The target is a YchJ-like middle NTF2-like domain-containing protein from Arcobacter, possibly just one domain of it: MAYNEHAACPCGSKKSYKNCCKIFHEGKYPQTAVELMKSRFSAFVVGNIDYIISTTHEDNIEYSENKSKWREDLQNVISSNDFYSLEILDFIDGKEESYVTFKVGIKQRGLDVSFTEKSKFLKIDGKWLYRSGEFLDD

The starting design is a 69-residue minibinder: MSEEEKEEIAERAAELVKEALEAGAEDDEIVDGVEELLEENNFFPHRNYMMQLFLHLLRRALREYRRAQ

Computed backbone of the complex, before any changes:
């Protein structure tokens, strides 16, 4: 099911998806870890599984050489959850290593299971990749 | 793993939590027990983000339960 590109971008930027995260999904590289994280959140909302996979660092616990199984698992996550909001709480910008703390609004079958994560991102060959995350109680 | 198998394991986890609460177990003991149950049954076949999220949500639910006591 195609996401309406004229609808608000899921990342919360107040721009349309077409003029915001879609540009990253179509090949422009995010220039900051925050841009990468926002574009990955949008990918979960619009169902762009290839973008999620291609922006995952090879040392991430989720990284799998079995791409068909990985795609299946991601599809199940996307179909089982309503990702309804994203809030950036803090960030630490480094040249090749950055951290972003954010809150994801998420419902699973009507139950609100929102969480806060501090994520680590690494810049490899000029591209930001999602390395790992830590769940926070706040 | 079939959906029926997943439901059975989830029910066992819920019973584990209930029994541990009645026995006065600490939250860390309860979370560790559920983690072992899920690992032994390959509920999350690869140790992954979803396992960590599930355990985090369990810890949060236990804290909320305790505050309501």
């Amino acid at each position: 099911m195609a996401y309406n590109e004229h609808a608000a971008c899921p990342c919360g930027s107040k721009k349309s998806y077409k003029n915001c995260c879609k540009i990253f999904h179509e090949g422009k590289y995010p220039q900051t870890a925050v841009e990468l994280m926002k574009s990955r959140f949008s990918a979960f909302v619009v169902g762009n599984i290839d973008y999620i996979i291609s922006t995952t660092h090879e040392d991430n616990i989720e990284y799998s050489e079995n791409k068909s199984k990985w795609r299946e698992d991601l599809q199940n996550v996307i179909s089982s959850n309503d990702f309804y909001s994203l809030e950036i709480l803090d960030f630490i910008d480094g040249k090749e290593e950055s951290y972003v703390t954010f809150k994801v609004g998420i419902k699973q079958r009507g139950l609100d299971v929102s969480f806060t994560e501090k994520s680590k991102f690494l810049k490899i060959d000029g591209k930001w990749l999602y390395r790992s995350g830590e769940f926070l109680d706040d | 793993m079939s959906e029926e198998e997943k439901e059975e394991i989830a029910e066992r986890a819920a019973e584990l939590v209930k029994e541990a609460l009645e026995a006065g177990a600490e939250d860390d003991e309860i979370v560790d027990g559920v983690e072992e149950l899920l690992e032994e049954n390959n509920f999350f076949p690869h140790r992954n983000y979803m396992m960590q999220l599930f355990l985090h949500l369990l810890r949060r639910a236990l804290r909320e339960y305790r505050r309501a006591q």

The site on the target combines nonpolar residues (Ile61, Val77, Val113, Phe115, Phe135) with acidic ones (Glu62, Asp73, Glu117, Asp137, Asp138). The starting binder meets it mainly through helix 3, using Tyr49, Gln52, Leu53, His56, Leu57, Arg60 and Arg63, along with Arg47 in the preceding loop. All structures and outcomes here are computed, not measured. Mutations are always in the binder, and each mutant is compared with the parent sequence, meaning the best design up to that point.

Q: What does p.Leu53Ala + p.Arg63Gln, in helix 3, do to the starting design?

A: Predicted binding is greatly reduced, so the parent sequence stays. Leu53 ordinarily rests against target Phe115 and Phe135, and Arg63 forms a salt bridge with target Asp137. The mutant cannot be placed reliably on the target. Alanine probably leaves the aromatic patch poorly covered, and glutamine has no charge to offer, but their effects cannot be separated.

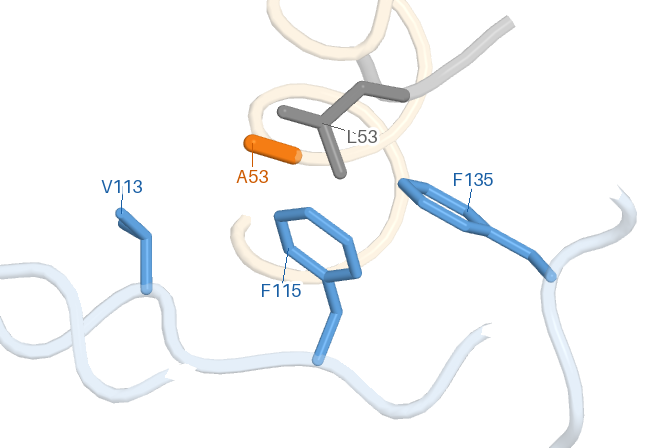
The p.Leu53Ala site, with the old side chain in gray, the new one in orange, and target Val113, Phe115 and Phe135 in blue. Here and below, any dashes link polar atoms that lie close in one sampled model; some don't hold up in repeat predictions, and the text doesn't count them.

Q: How does p.Asn48Phe + p.Tyr49Arg + p.His56Ile + p.Arg60Trp, along helix 3, compare?

A: It ranks far worse and is discarded. In the parent sequence, Asn48 only grazes the target, but Tyr49 lies against target Glu62, Glu117 and Phe135 and hydrogen-bonds to both glutamates. His56 also leans on target Phe135, and Arg60 bonds to the backbone of target Ser114. No dependable complex emerges for the mutant, plausibly because so much of this surface changes at once.

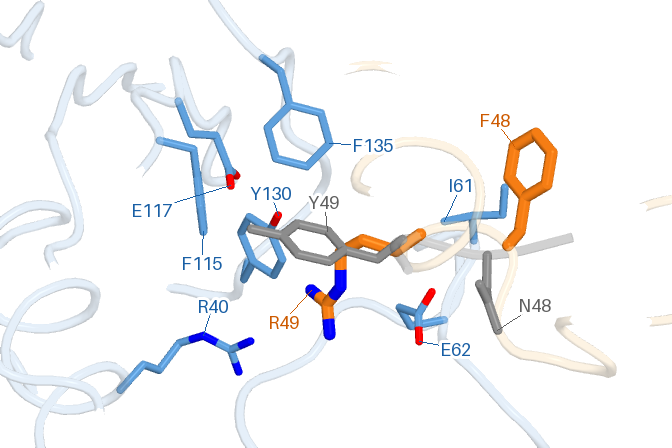
Mutations p.Tyr49Arg + p.Asn48Phe, laid onto the earlier pose beside target Ile61, Glu62, Glu117 and Phe135.

Q: What follows from p.Arg47Ser + p.Asn48Lys, where the loop enters helix 3?

A: This mutant is predicted to bind far better and becomes the parent sequence. Ser47 trades arginine's packing against target Ile61 for a hydrogen bond to target Glu62. Lys48, unlike the loosely touching asparagine, takes over that packing and bonds to the same glutamate through its backbone. Elsewhere, binder His46 settles against target Asp73 and Asn76, His56 bonds to the backbone of target Leu136, and Gln52 loses its packing on target Phe135. Together the mutations seem to seat the loop better.

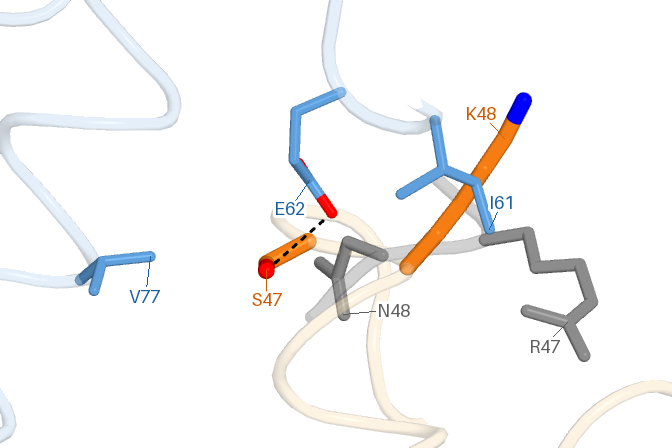
Mutations p.Arg47Ser + p.Asn48Lys near target Ile61, Glu62 and Val77, with the old binder laid onto the new pose.

Q: How does p.Lys6Ile + p.Lys48Thr + p.Met50Tyr + p.Arg63Glu fare?

A: It is far inferior by the score and is dropped. With no trustworthy pose, only the old contacts offer clues. Removing Lys6 from helix 1 might ease repulsion from target Arg109, but Glu63 would face target Asp137 with a like charge where there was a salt bridge. Threonine may also miss the contact of Lys48 with target Ile61, and tyrosine may crowd target Val77, where Met50 fits.

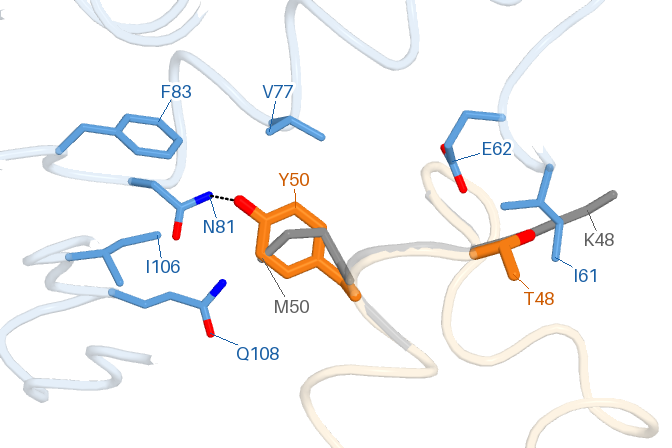
Mutations p.Met50Tyr + p.Lys48Thr, with target residues including Ile61, Glu62, Val77 and Phe83.

Q: What is the effect of p.Ser2Thr + p.Lys18Arg + p.Val34Ala + p.Pro45Gly?

A: Predicted binding is improved, and all these mutations carry forward. Positions 2, 18 and 34 have no lasting target contact before or after, and loop position 45 only brushes target Asp73 as glycine. Neighboring binder His46 exchanges its earlier contacts with target Asp73 and Asn76 for a backbone hydrogen bond to that aspartate and packing against target Lys69. Replacing rigid proline may let the loop adjust, although this mutant does not isolate that change.

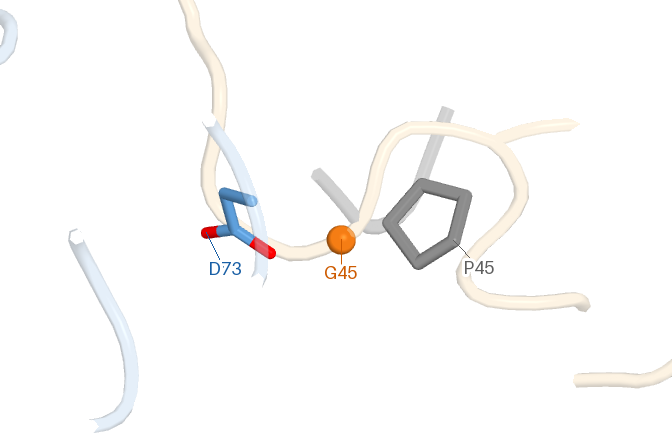
Mutation p.Pro45Gly beside target Asp73.

Q: Where does p.Leu55Ala + p.Glu64Arg, in helix 3, rank?

A: It ranks better and is the new parent sequence. Position 55 stays clear of the target either way. Binder Glu64 has no steady partner, whereas Arg64 forms a salt bridge with target Asp138. A long, positive side chain likely suits the target's acidic end better than a negative one.

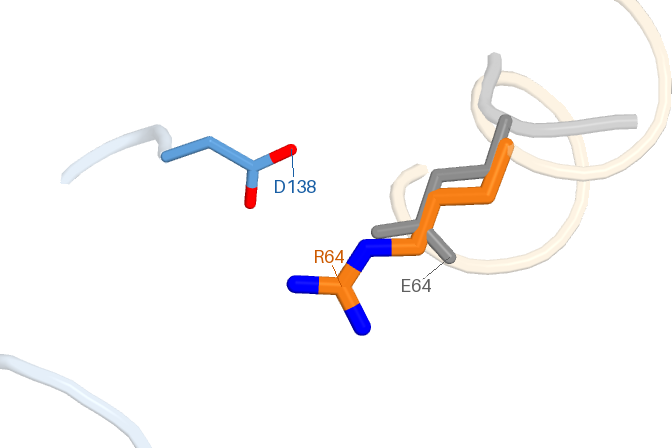
Mutation p.Glu64Arg beside target Asp138.

Q: What happens with p.Tyr49His + p.Arg63Lys, also in helix 3?

A: The mutant is predicted to bind far worse and is not kept. His49 preserves tyrosine's hydrogen bonds to target Glu62 and Glu117 but no longer packs against the latter. Lys63 makes a salt bridge with target Asp137, which Arg63 only skims in this parent sequence, while Arg64 loses its bridge to target Asp138. The smaller ring, the lost bridge or both may be responsible.

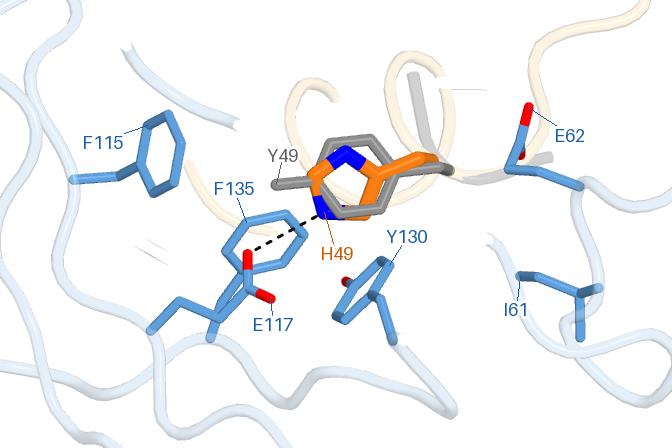
Mutation p.Tyr49His among target Glu62, Glu117, Tyr130 and Phe135.

Q: How does p.Glu11Arg + p.Ala20Gly, in helix 1, affect the design?

A: Predicted binding is essentially unchanged, and the parent sequence stays. Neither position engages the target steadily before or after, which may be why even a charge reversal matters little.

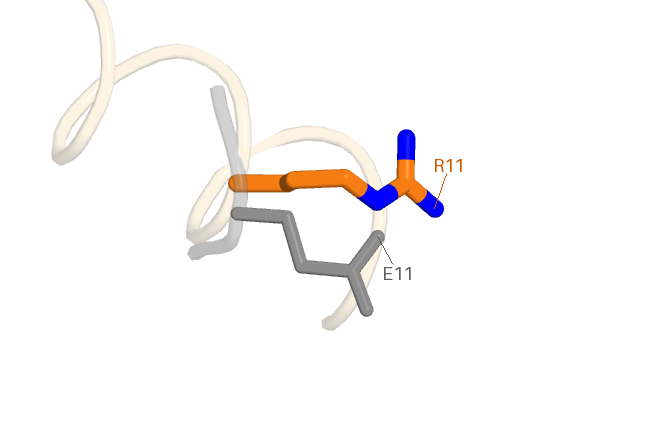
Mutation p.Glu11Arg, with no target residue near enough to draw.

Q: What comes of p.Glu8Arg + p.His46Gln + p.Met50Gln + p.Gln52Leu?

A: The result is superior by the score and becomes the parent sequence. In the loop, Gln46 keeps histidine's contacts with target Lys69 and Asp73 and adds a hydrogen bond to target Ser64. Gln50 lies against target Val77 as methionine does, position 52 remains marginal, and position 8 stays out of contact. The bond from glutamine's flexible amide is a plausible source of the gain, but the credit belongs to the whole set.

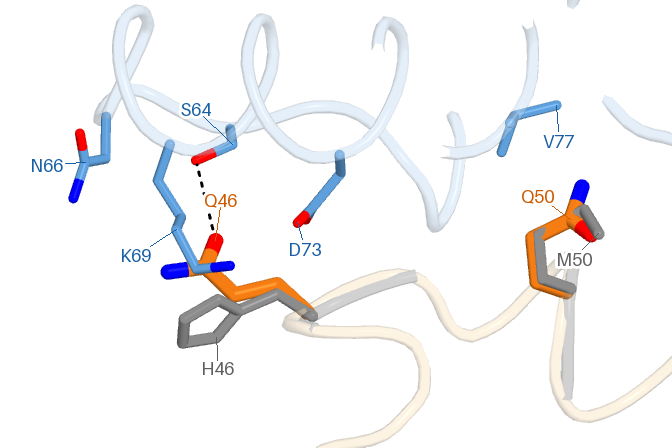
Mutations p.His46Gln + p.Met50Gln, with target Ser64, Lys69, Asp73 and Val77.

Q: How does p.Glu7Trp + p.Lys48Phe + p.Gln50Trp + p.Leu53Ile compare?

A: It ranks far worse and is set aside, with no convincing bound arrangement. Glu7 hardly reaches target Arg109, but Lys48, Gln50 and Leu53 normally fit against target Ile61, Val77 and the Phe115/Phe135 pair, respectively. Large rings at 48 and 50 may not fit, and isoleucine branches closer to the backbone than leucine. Extra hydrophobic bulk does not appear to be enough here.

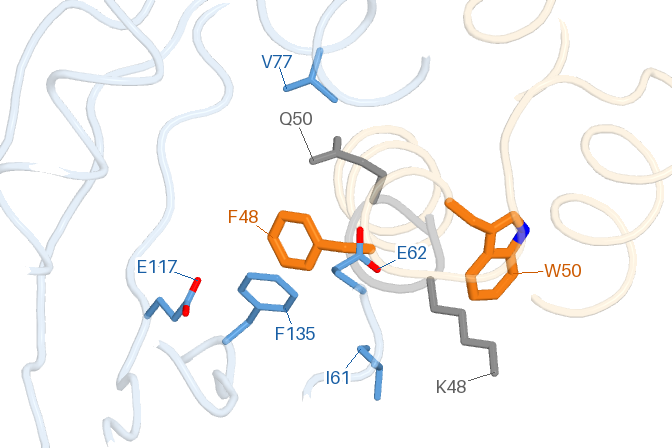
Mutations p.Lys48Phe + p.Gln50Trp, superimposed on the earlier pose near target Ile61, Glu62 and Val77.

Q: What does p.Gln50Leu + p.Arg64Lys do?

A: Predicted binding is reduced, so neither mutation is retained. Leu50 only grazes target Val77, where glutamine packs, and Lys64 does not maintain the salt bridge to target Asp138. Binder His56 gains packing against target Leu136, but Lys6 loses a hydrogen bond it has with target Asn76 in the parent sequence. Since lysine keeps the charge, arginine's reach or broad guanidinium group may matter at 64.

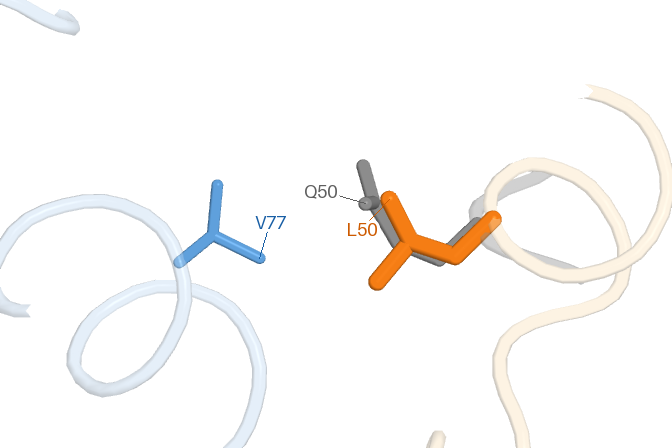
Mutation p.Gln50Leu next to target Val77.

Q: Where does p.Lys48Val + p.Leu57Phe leave the design?

A: By the score it is far inferior, and the parent sequence stands. Lys48 normally contacts target Ile61 and Glu62, and Leu57 sits on target Val113, but the mutant's placement is too uncertain to assign contacts. Valine is short and less comfortable in a helix, while phenylalanine may be too large for leucine's place. Either could disturb the fit.

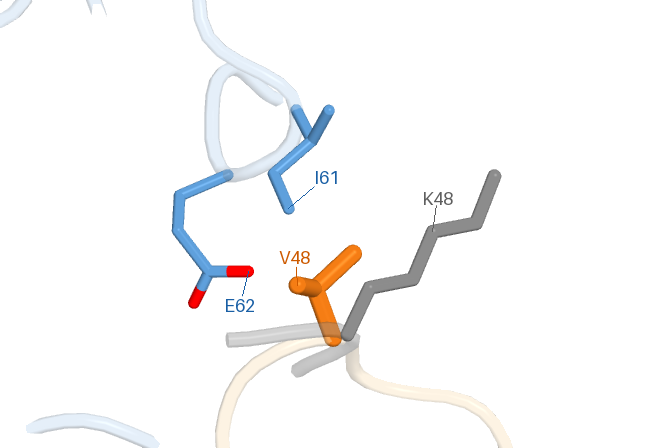
Mutation p.Lys48Val, laid onto the earlier pose beside target Ile61 and Glu62.

Q: What is the outcome of p.Glu3Gln + p.Phe44His, in helix 1 and the loop before helix 3?

A: This mutant is predicted to bind far worse and is discarded. Position 3 moves from a faint contact with target Ser79 to one with target Arg109, and position 44 brushes target Asp73 either way. Binder Lys6 loses its hydrogen bond to target Asn76, but the contacts do not explain so large a drop.

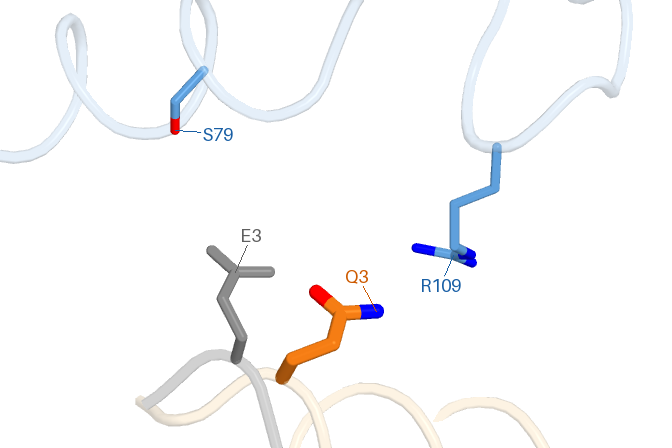
Mutation p.Glu3Gln, with target Ser79 and Arg109.

Q: How does p.Gln46Leu + p.Leu52Asn + p.Leu57Val + p.Arg60Lys fare?

A: Predicted binding is sharply reduced, and nothing carries forward. Leu46 retains the contacts with target Lys69 and Asp73, but its nonpolar side chain cannot bond to target Ser64. Lys60 still reaches the backbone of target Ser114 yet lacks the salt bridge that Arg60 now makes with target Asp138. Val57 stays on target Val113, and position 52 remains peripheral, so the lost polar contacts are the likeliest explanation.

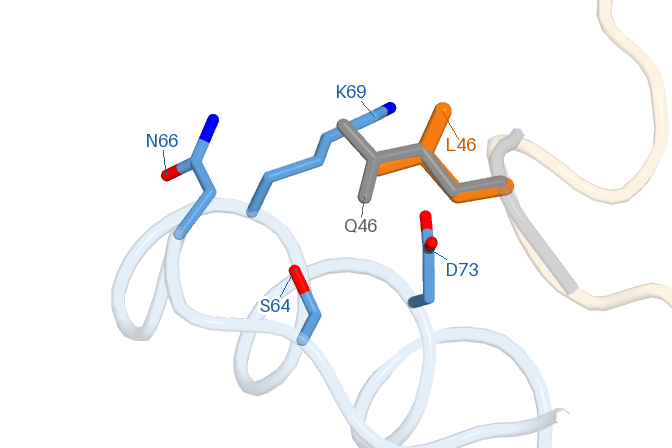
Mutation p.Gln46Leu among target Ser64, Asn66, Lys69 and Asp73.

Q: What happens with p.Glu7Ser + p.Tyr49Lys + p.Leu57Phe + p.Arg63Lys?

A: It ranks far worse, leaving the parent sequence in place. No reliable pose is found. Glu7 is marginal, but the other mutations affect Tyr49 against target Glu62, Glu117 and Phe135, Leu57 against target Val113, and the bridge from Arg63 to target Asp137. Lysine at 49 complements the glutamates in charge but lacks a flat ring, which may be part of the cost.

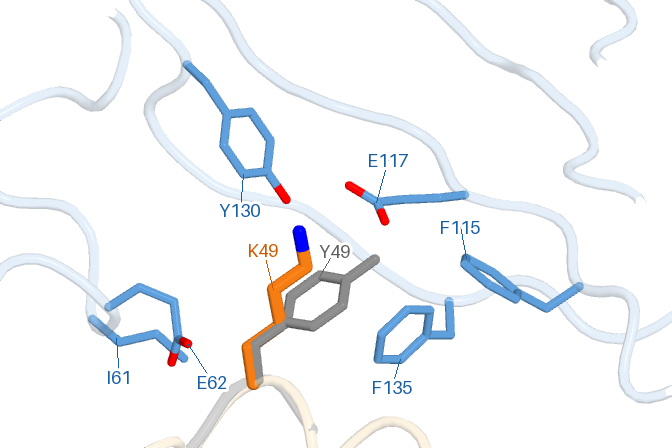
Mutation p.Tyr49Lys, superimposed on the earlier pose near target Glu62, Glu117 and Phe135.

Q: What follows from p.Gly45His + p.Tyr49Trp + p.Gln50Ile + p.Leu57Tyr?

A: The mutant is far inferior by the score and is dropped, its position on the target unresolved. Tryptophan is aromatic but lacks the hydroxyl that probably links Tyr49 to target Glu117. The other mutations could restrict the loop at 45 or upset the packing of position 50 on target Val77 and position 57 on target Val113. None can be singled out.

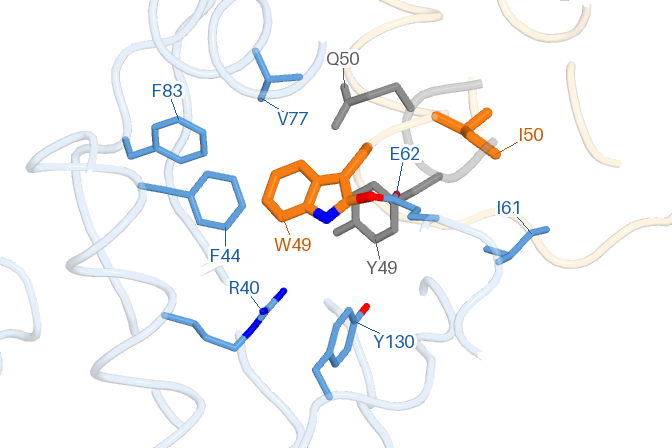
Mutations p.Tyr49Trp + p.Gln50Ile, with target residues including Ile61, Glu62, Val77 and Tyr130.

Q: How does p.Ser47Glu + p.Tyr49Arg compare?

A: It is predicted to bind far worse and is not adopted. Where Ser47 hydrogen-bonds to target Glu62, Glu47 brings a negative charge near that residue and presses against target Asp73. Arg49 keeps the contacts with target Glu62 and Phe135, bonds to target Tyr130 and forms a salt bridge with target Glu117, though it no longer packs there. Binder Lys6 and Gln46 lose their hydrogen bonds to target Asn76 and Asp73, respectively. Repulsion and the missing ring probably outweigh the new pairing.

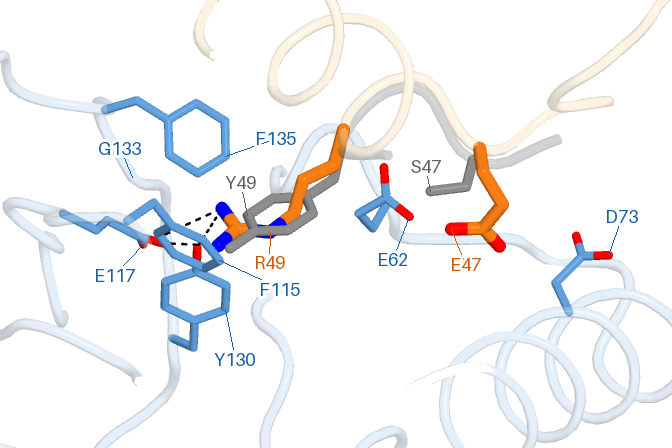
Mutations p.Tyr49Arg + p.Ser47Glu, with target Glu62, Asp73, Glu117, Tyr130 and Phe135.

The best design overall is the parent sequence established by p.Glu8Arg + p.His46Gln + p.Met50Gln + p.Gln52Leu, which ranks far better than the start and has a confidently predicted interface: MTEEEKERIAERAAELVREALEAGAEDDEIVDGAEELLEENNFFGQSKYQMLLFAHLLRRALRRYRRAQ

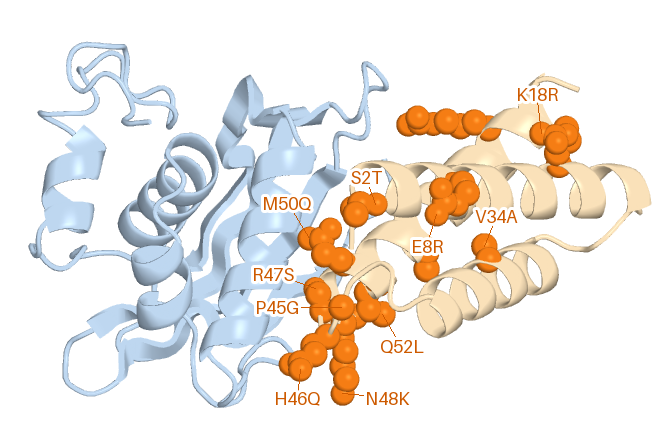
The whole final complex, with the target in pale blue, the binder in pale orange, and side chains that differ from the start as orange spheres.

For this target, the predictions favor a helix with a closely fitted center. Binder Tyr49 supplies both ring packing and hydrogen bonding among target Glu62, Glu117 and Phe135. Leu53 and Leu57 offer medium-sized aliphatic side chains to target Phe115, Phe135 and Val113, while His56 contacts target Phe135 and the backbone of target Leu136.

Around the start of that helix, they favor polar side chains: Gln46 for target Ser64, small, neutral Ser47 for target Glu62, and flexible Lys48 and Gln50 lying against target Ile61 and Val77. From helix 1, Lys6 reaches target Asn76. At the far end of helix 3, arginines at 60, 63 and 64 pair with target Asp137 and Asp138.

Because every mutant combines mutations, the warnings are inferences. The predictions argue against acidic residues at binder positions 47, 63 and 64, bulky rings at 48, 50 and 57, replacing Tyr49 or Leu53, and assuming that lysine can stand in for an interface arginine.